The nanobody covers a patch of β-strand and neighbouring helix on a GIY-YIG domain-containing protein from the bacterial candidate phyla. Aromatic and aliphatic side chains fill the middle of this surface, with charged residues around the rim. All structures and outcomes here are computed, and none has been checked by experiment.

Target: MPFVYILKSLKDGRYYIGSTINIQQRLKSHQDGYNHSTKRMGRLELVLYQEYDTIQKARKIEIKLKRLKRHDYIDKIVKDGHINIRP

Starting nanobody: QVQLQESGGGLVQAGGSLTLSCAVSGLTSSINVMGWFRQAPGKEREFVAAIFLLIDIKYYTDSVKGRFTISRDNAKNTVFLQMNSLKPEDTAVYYCAASRSNLVRGRDNPNAYDYWGQGTQVTVSS

Modelled complex:
């Protein structure tokens, strides 16, 4: 089942944005420190997840979110509890 | 149009165990999060545990970690709270709650839940 997800570092408040077809396995990888992208971020909190019909759609959303390059834009999306950006 | 019915409450000695059940009926496919809350006399409802059904991830308040387990059956019509090593401080009315929203950060806020059961009393004696 495809998802976009956002993690927040408890250490410094940085966001990580990802997409996956296996969210449980992916979140465990982040929490166990085996993910190269997040292993230096310390403890991580899942702050948002959203299902998509296909991994291709989820990947497009992930890319769009990463292109925002603004912590405050991600803050608002997380506060809203959902992603309204179209793939 | 979701109904929740708790059962399994009662009187138990400290150190004992109890299993609460929450039967879920109606339009259950719209539910993303199931939670357990509790309310002691004169206090506000406090978060106990939640299960996020789509991602099968569980959260617990700190005071129950390692003692309580939230789970569900395969038909997803019933959610359970297994309570072990019970303490007098666990005495409360326990409520089952459900939300149509993904409540990752709002999971401990009672106001974010759309549906509530009637509650079941748990009394833990010394």
């Amino acid at each position: 089942m495809p998802f976009v997800y956002i993690l927040k570092s408890l250490k410094d408040g940085r966001y990580y944005i990802g997409s996956t077809i296996n969210i449980q396995q992916r979140l465990k990888s982040h929490q166990d420190g085996y993910n190269h992208s997040t292993k230096r971020m310390g403890r991580l909190e899942l702050v948002l997840y959203q299902e998509y019909d296909t991994i291709q759609k989820a990947r497009k959303i992930e890319i769009k979110l990463k292109r925002l390059k603004r912590h405050d834009y991600i803050d608002k999306i997380v506060k809203d509890g959902h992603i309204n950006i179209r793939p | 149009q979701v109904q929740l019915q708790e059962s399994g409450g009662g009187l138990v000695q400290a150190g004992g165990s109890l299993t609460l059940s929450c039967a879920v009926s109606g339009l259950t496919s719209s539910i993303n999060v199931m939670g357990w809350f509790r309310q002691a006399p004169g206090k506000e409802r406090e978060f106990v545990a939640a299960i996020f059904l789509l991602i099968d991830i569980k959260y617990y308040t700190d005071s129950v970690k390692g003692r309580f387990t939230i789970s569900r059956d395969n038909a997803k019509n019933t959610v359970f709270l297994q309570m072990n090593s019970l303490k007098p401080e666990d005495t409360a009315v326990y409520y089952c709650a459900a939300s149509r929203s993904n409540l990752v950060r709002g999971r401990d806020n009672p106001n974010a839940y759309d549906y509530w059961g009637q509650g079941t009393q748990v009394t833990v004696s010394s």

Numbering runs sequentially along each chain, without an antibody scheme. In the binder's CDR2, F52 rests on target Y49, while I55 lies against F3, I23 and Y49 and makes a backbone hydrogen bond to Q24. In CDR3, N102 meets Y49, V104 covers L46 and Y49, and R105 crosses V47 and V78. Each variant is built on and compared with the reference, the best design so far, initially this one.

F52Y with Y59V, both in CDR2, is predicted to impair binding. The mutations add a hydroxyl to the ring against target Y49 and shorten a side chain that grazed L46. The model cannot place this variant reliably, and either change could be responsible.

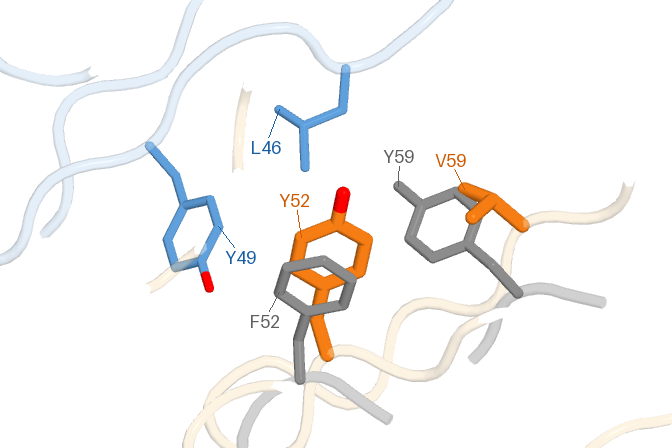
Binder F52Y and Y59V near target L46 and Y49, with old side chains gray, new ones orange and target residues blue. Each close-up shows one of several predicted models, with close polar atoms joined by dashes; some don't hold up in repeat predictions, and the text doesn't count them.

N102G with V104T, in CDR3, comes out far behind in the prediction. Glycine removes a side chain that lay against target Y49 and hydrogen-bonded to its backbone, while threonine brings a hydroxyl to the greasy L46 and Y49 surface. Both are plausible costs, though no dependable pose emerges.

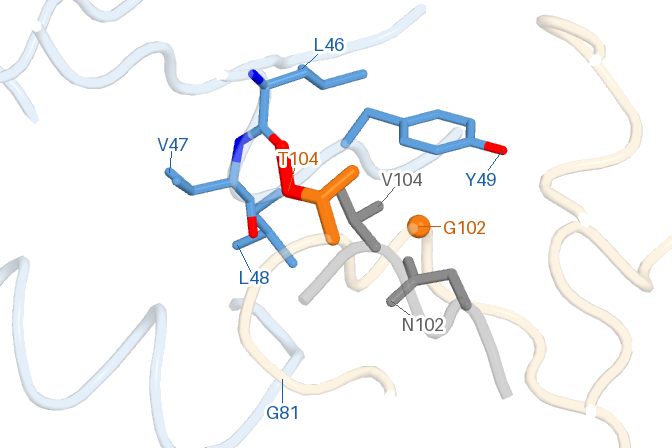
V104T and N102G near target L46 through Y49 and G81.

D56K in CDR2 with R105I in CDR3 leaves predicted binding about level. Lysine leans on target Q24, which the aspartate only brushed. Isoleucine keeps the arginine's contacts with V47 and V78 without holding a positive charge near K8. Neither is kept.

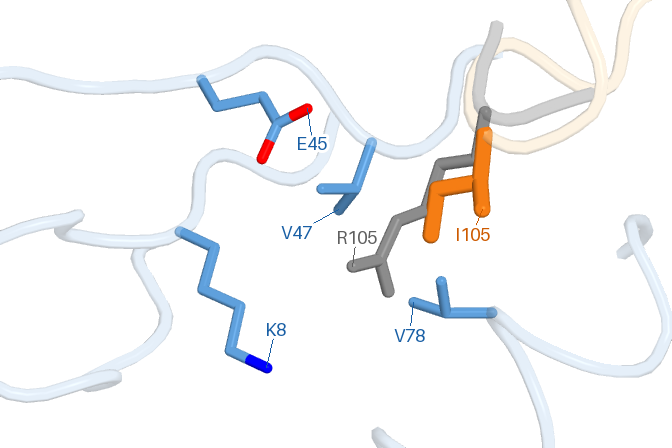
R105I among target K8, E45, V47 and V78.

Y59V with V104M is less likely to bind, by the model. Both positions adjoin target L46, and methionine replaces a compact, branched side chain with a long, flexible one. The pose is uncertain, and since Y59V again has a partner, its own effect remains unknown.

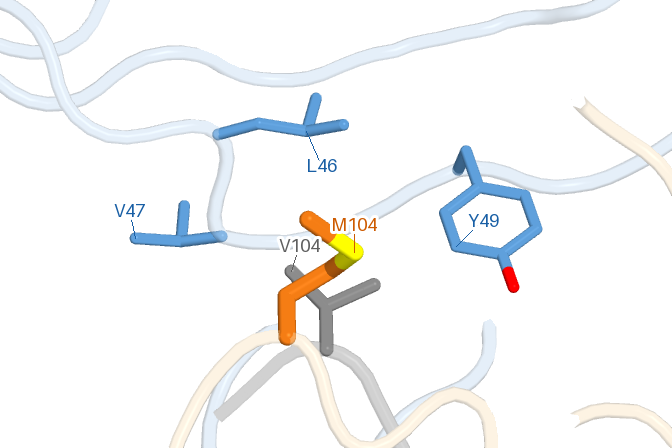
V104M beside target L46, V47 and Y49.

I55L with V104F is predicted to impair binding severely. Leucine shifts the branch point against target F3, I23 and Y49, and phenylalanine adds bulk over L46. Both stay hydrophobic, so shape may be the problem, but there is no trustworthy pose to confirm it.

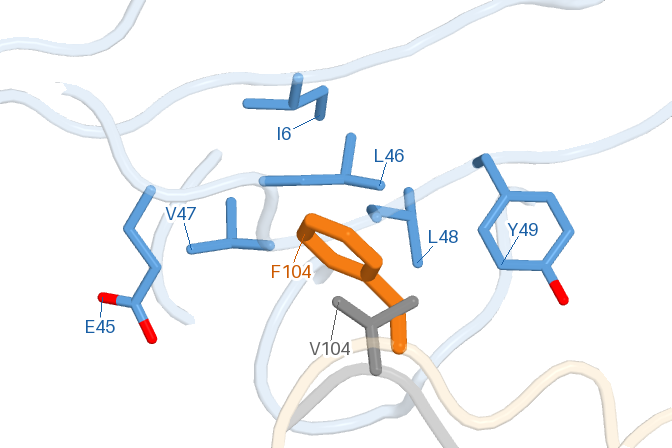
V104F laid onto the earlier pose, near target I6 and E45 through Y49.

I57V, in CDR2, makes no real difference to the prediction. Valine skims target L27 as isoleucine did, suggesting that the missing carbon did little. Binder L54 settles against F3, but the reference stands.

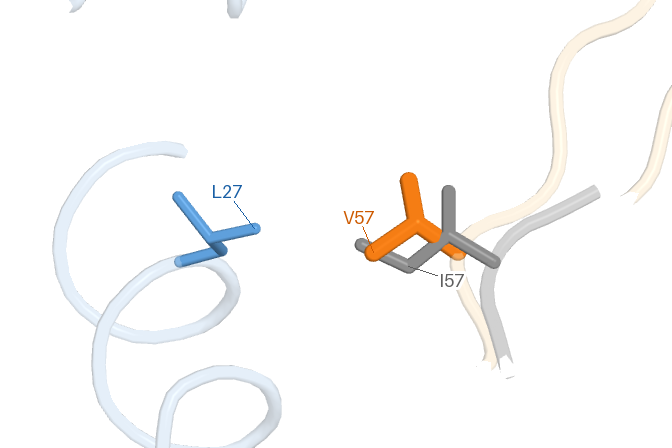
I57V next to target L27.

I57F also comes out even in the prediction. The ring reaches target L27, Q31 and L46. Elsewhere, binder L54 meets F3, Y59 hydrogen-bonds to the L46 backbone and R107 forms a salt bridge with E45. The contacts do not explain why this richer interface gains nothing, and isoleucine stays.

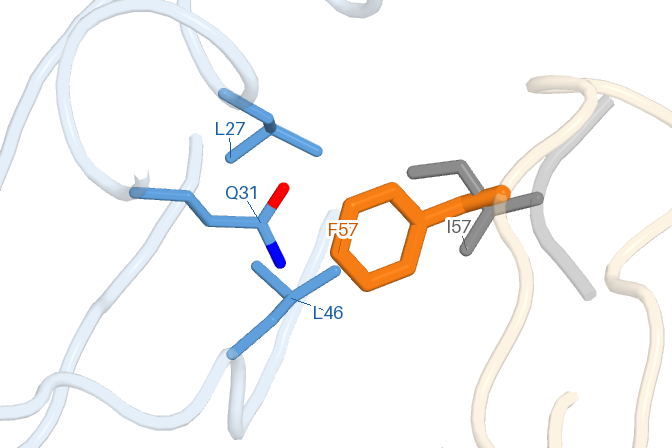
I57F against target L27, Q31 and L46.

N32S in CDR1 with A112F in CDR3 is about as likely to bind as the reference, by the model. Neither original residue had a steady contact; serine now brushes target Y49, while phenylalanine finds no partner. Binder L54 meets F3, L103 meets V78 and V104 pairs its backbone with V47, but the variant is set aside.

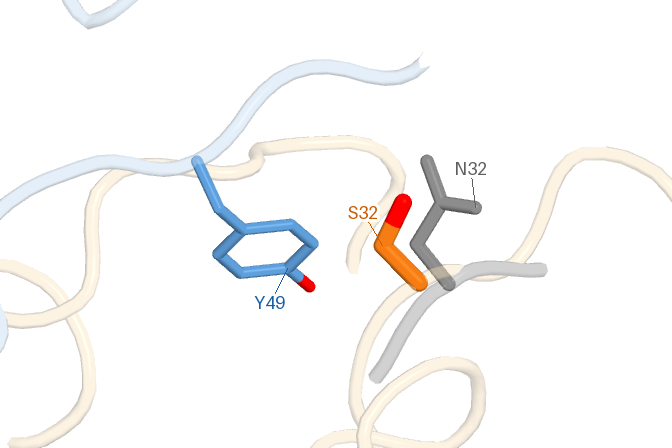
N32S near target Y49.

L54K, in CDR2, is predicted to improve binding. Leucine only grazed target M1, F3 and E51, whereas lysine forms a salt bridge with E51. A long, positive side chain probably makes better use of this acidic rim. The variant becomes the reference.

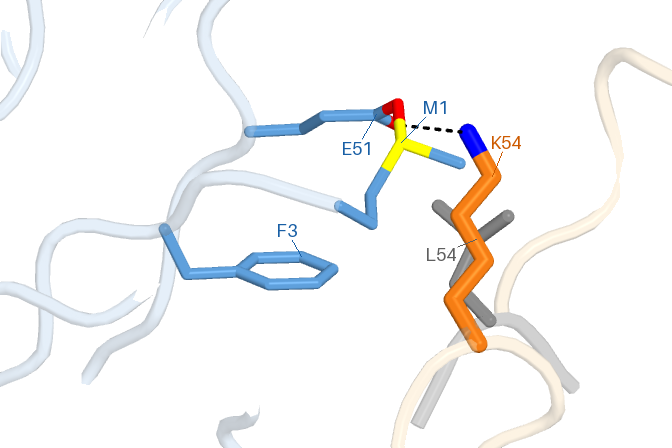
L54K with target M1, F3 and E51.

L103E with G106S, both in CDR3, comes out ahead in the prediction. Neither position had a steady contact, and S106 still has none, but glutamate now lies against target V78, presumably through its methylenes. New backbone hydrogen bonds join binder N32 to Y49, N102 to G81 and V104 to V47. The loop may be better seated, though neither mutation can be credited alone. Both join K54 in the reference.

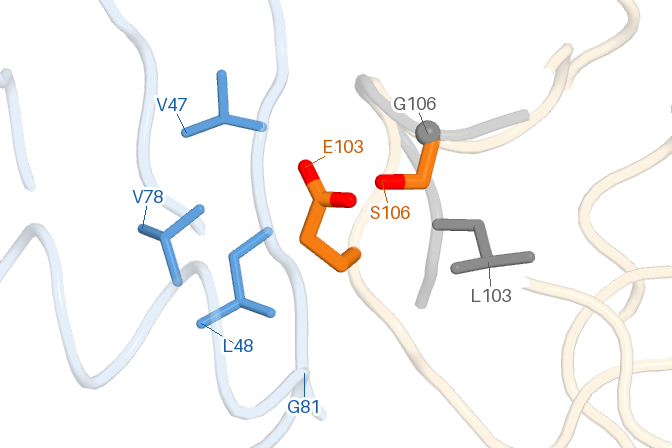
L103E and G106S near target V47, L48, V78 and G81, with the old binder laid onto the new pose.

I55V with Y59W is much less likely to bind, by the model. Valine retains the contacts with target F3, I23, Y49 and Q24, and tryptophan gives up only a glancing touch on L46. That hardly explains so large a drop, although valine may fill the hydrophobic patch less completely.

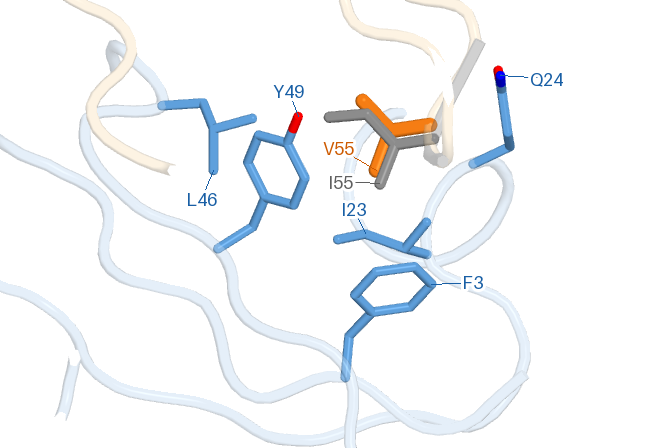
I55V among target F3, I23, Q24, L46 and Y49.

F52E with E103F falls far behind in the prediction. E52 still touches target Y49 and even hydrogen-bonds to it, but F103 loses V78. Backbone hydrogen bonds from binder N32 to Y49, D56 to Q24 and N102 to G81 also disappear. Putting a charge beside the hydrophobic centre may be costly, as may disturbing CDR3.

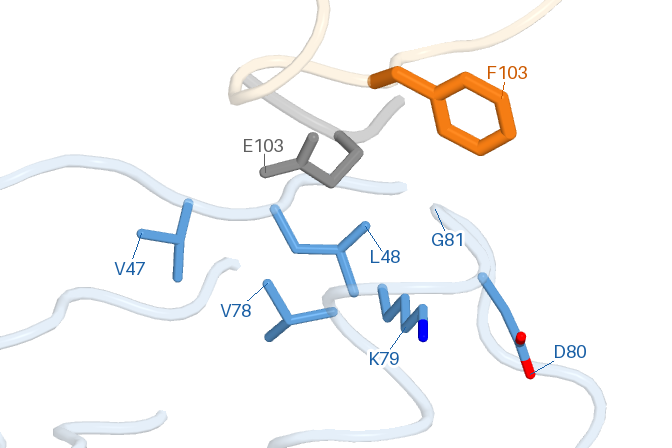
E103F near target V47, L48 and V78 through G81.

I55L with the CDR3 mutation S101A is predicted to impair binding sharply. S101 only skirted target G81, whereas I55 sat firmly against F3, I23 and Y49. The model finds no convincing placement. Both leucine variants have fared badly, which casts suspicion on I55L without isolating it.

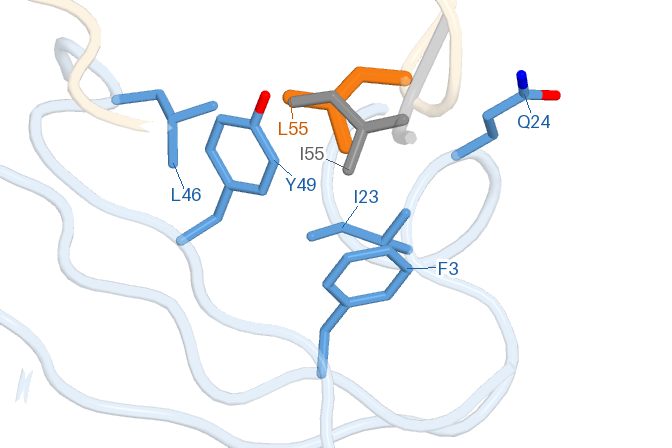
I55L among target F3, I23, Q24, L46 and Y49.

D56Y with V104F comes out behind in the prediction. Y56 loses the backbone hydrogen bond to target Q24. F104 keeps L46 and V47, including the backbone pairing, but leaves Y49. Binder N32 and N102 also lose hydrogen bonds to Y49, though N102 gains one to the G81 backbone. The larger ring may be levering CDR3 away from the tyrosine.

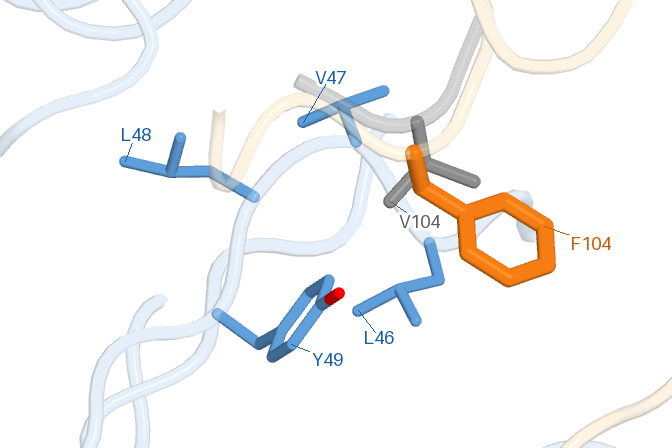
V104F beside target L46 through Y49.

N102G on its own is far less likely to bind, by the model. Asparagine lay against target Y49 and hydrogen-bonded to its backbone, while its own backbone paired with G81. With glycine, the pose becomes unreliable. The side chain probably anchors the loop, and glycine's flexibility may add to the loss. This could also account for the earlier result with V104T.

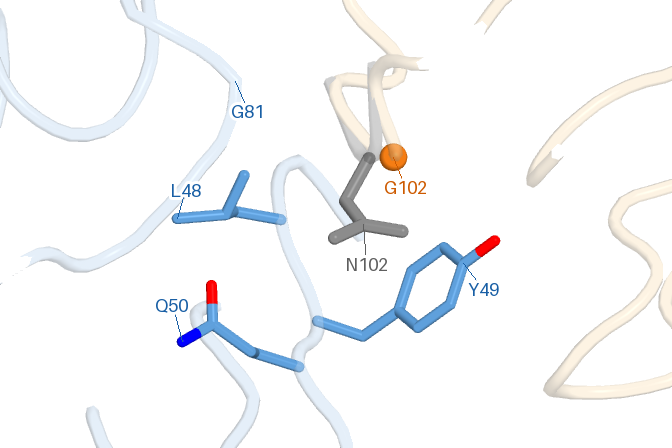
N102G laid onto the earlier pose, near target L48, Y49, Q50 and G81.

N32S with D56N is predicted to improve binding greatly. Serine trades a backbone hydrogen bond to target Y49 for a light touch, and N56 keeps the backbone bond to Q24, so the contacts do not explain the gain. Removing the aspartate's charge may help, but both N32S and the charge-reversing D56K appeared in neutral pairs on the starting design. Both mutations enter the reference.

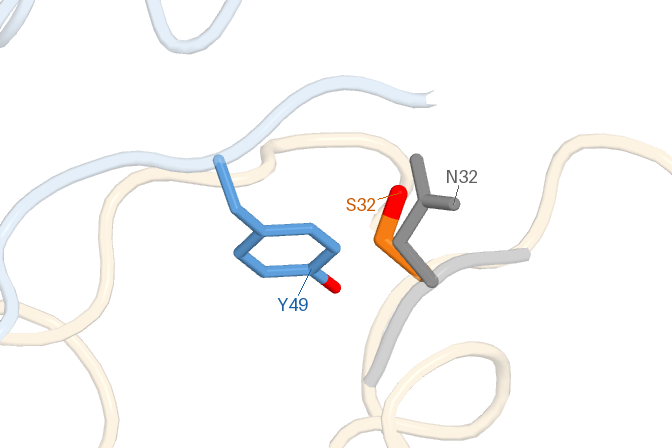
N32S next to target Y49.

R100S with R105S, in CDR3, comes out far behind in the prediction. R100 made a backbone hydrogen bond to target H82, and R105, though close to K8, lay along E45 and V47 and formed a salt bridge with E45. The pose is no longer well defined. Since isoleucine was tolerated at 105 in an earlier pair, lost bulk may matter as much as lost charge, or R100S may be responsible.

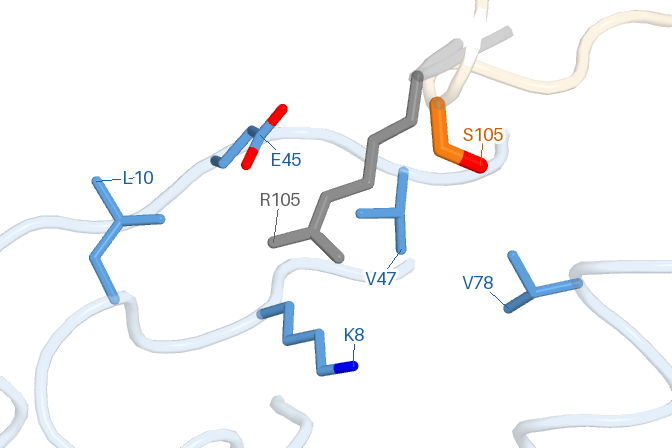
R105S laid onto the earlier pose, near target K8, L10, E45, V47 and V78.

The best design therefore carries N32S, L54K, D56N, L103E and G106S. It has a confidently modelled interface and is predicted to bind far better than the start.

Final nanobody: QVQLQESGGGLVQAGGSLTLSCAVSGLTSSISVMGWFRQAPGKEREFVAAIFLKINIKYYTDSVKGRFTISRDNAKNTVFLQMNSLKPEDTAVYYCAASRSNEVRSRDNPNAYDYWGQGTQVTVSS

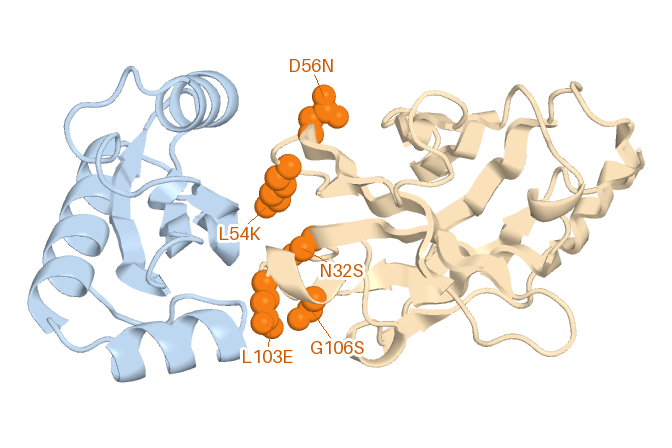
The final complex, with the target pale blue, the binder pale orange and the side chains that differ from the start as orange spheres.

The predictions favor a binder centred on target Y49 and its strand. Asparagine at binder position 102 has the clearest support, hydrogen-bonding to Y49 and pairing with G81. Around it they favor phenylalanine at 52, isoleucine at 55 against F3 and I23, and compact valine at 104 over L46 and V47, although these positions were only changed in pairs.

At the rim, they favor lysine at 54 for target E51, along with the pairs E103 with S106 and S32 with N56. Arginines at 100 and 105, reaching H82 and E45, are best retained, while position 57 tolerates smaller or larger hydrophobic residues without gain. The changes to avoid are glycine at 102, shortening both arginines, and reshaping the central hydrophobic side chains, where even conservative substitutions accompany large predicted losses.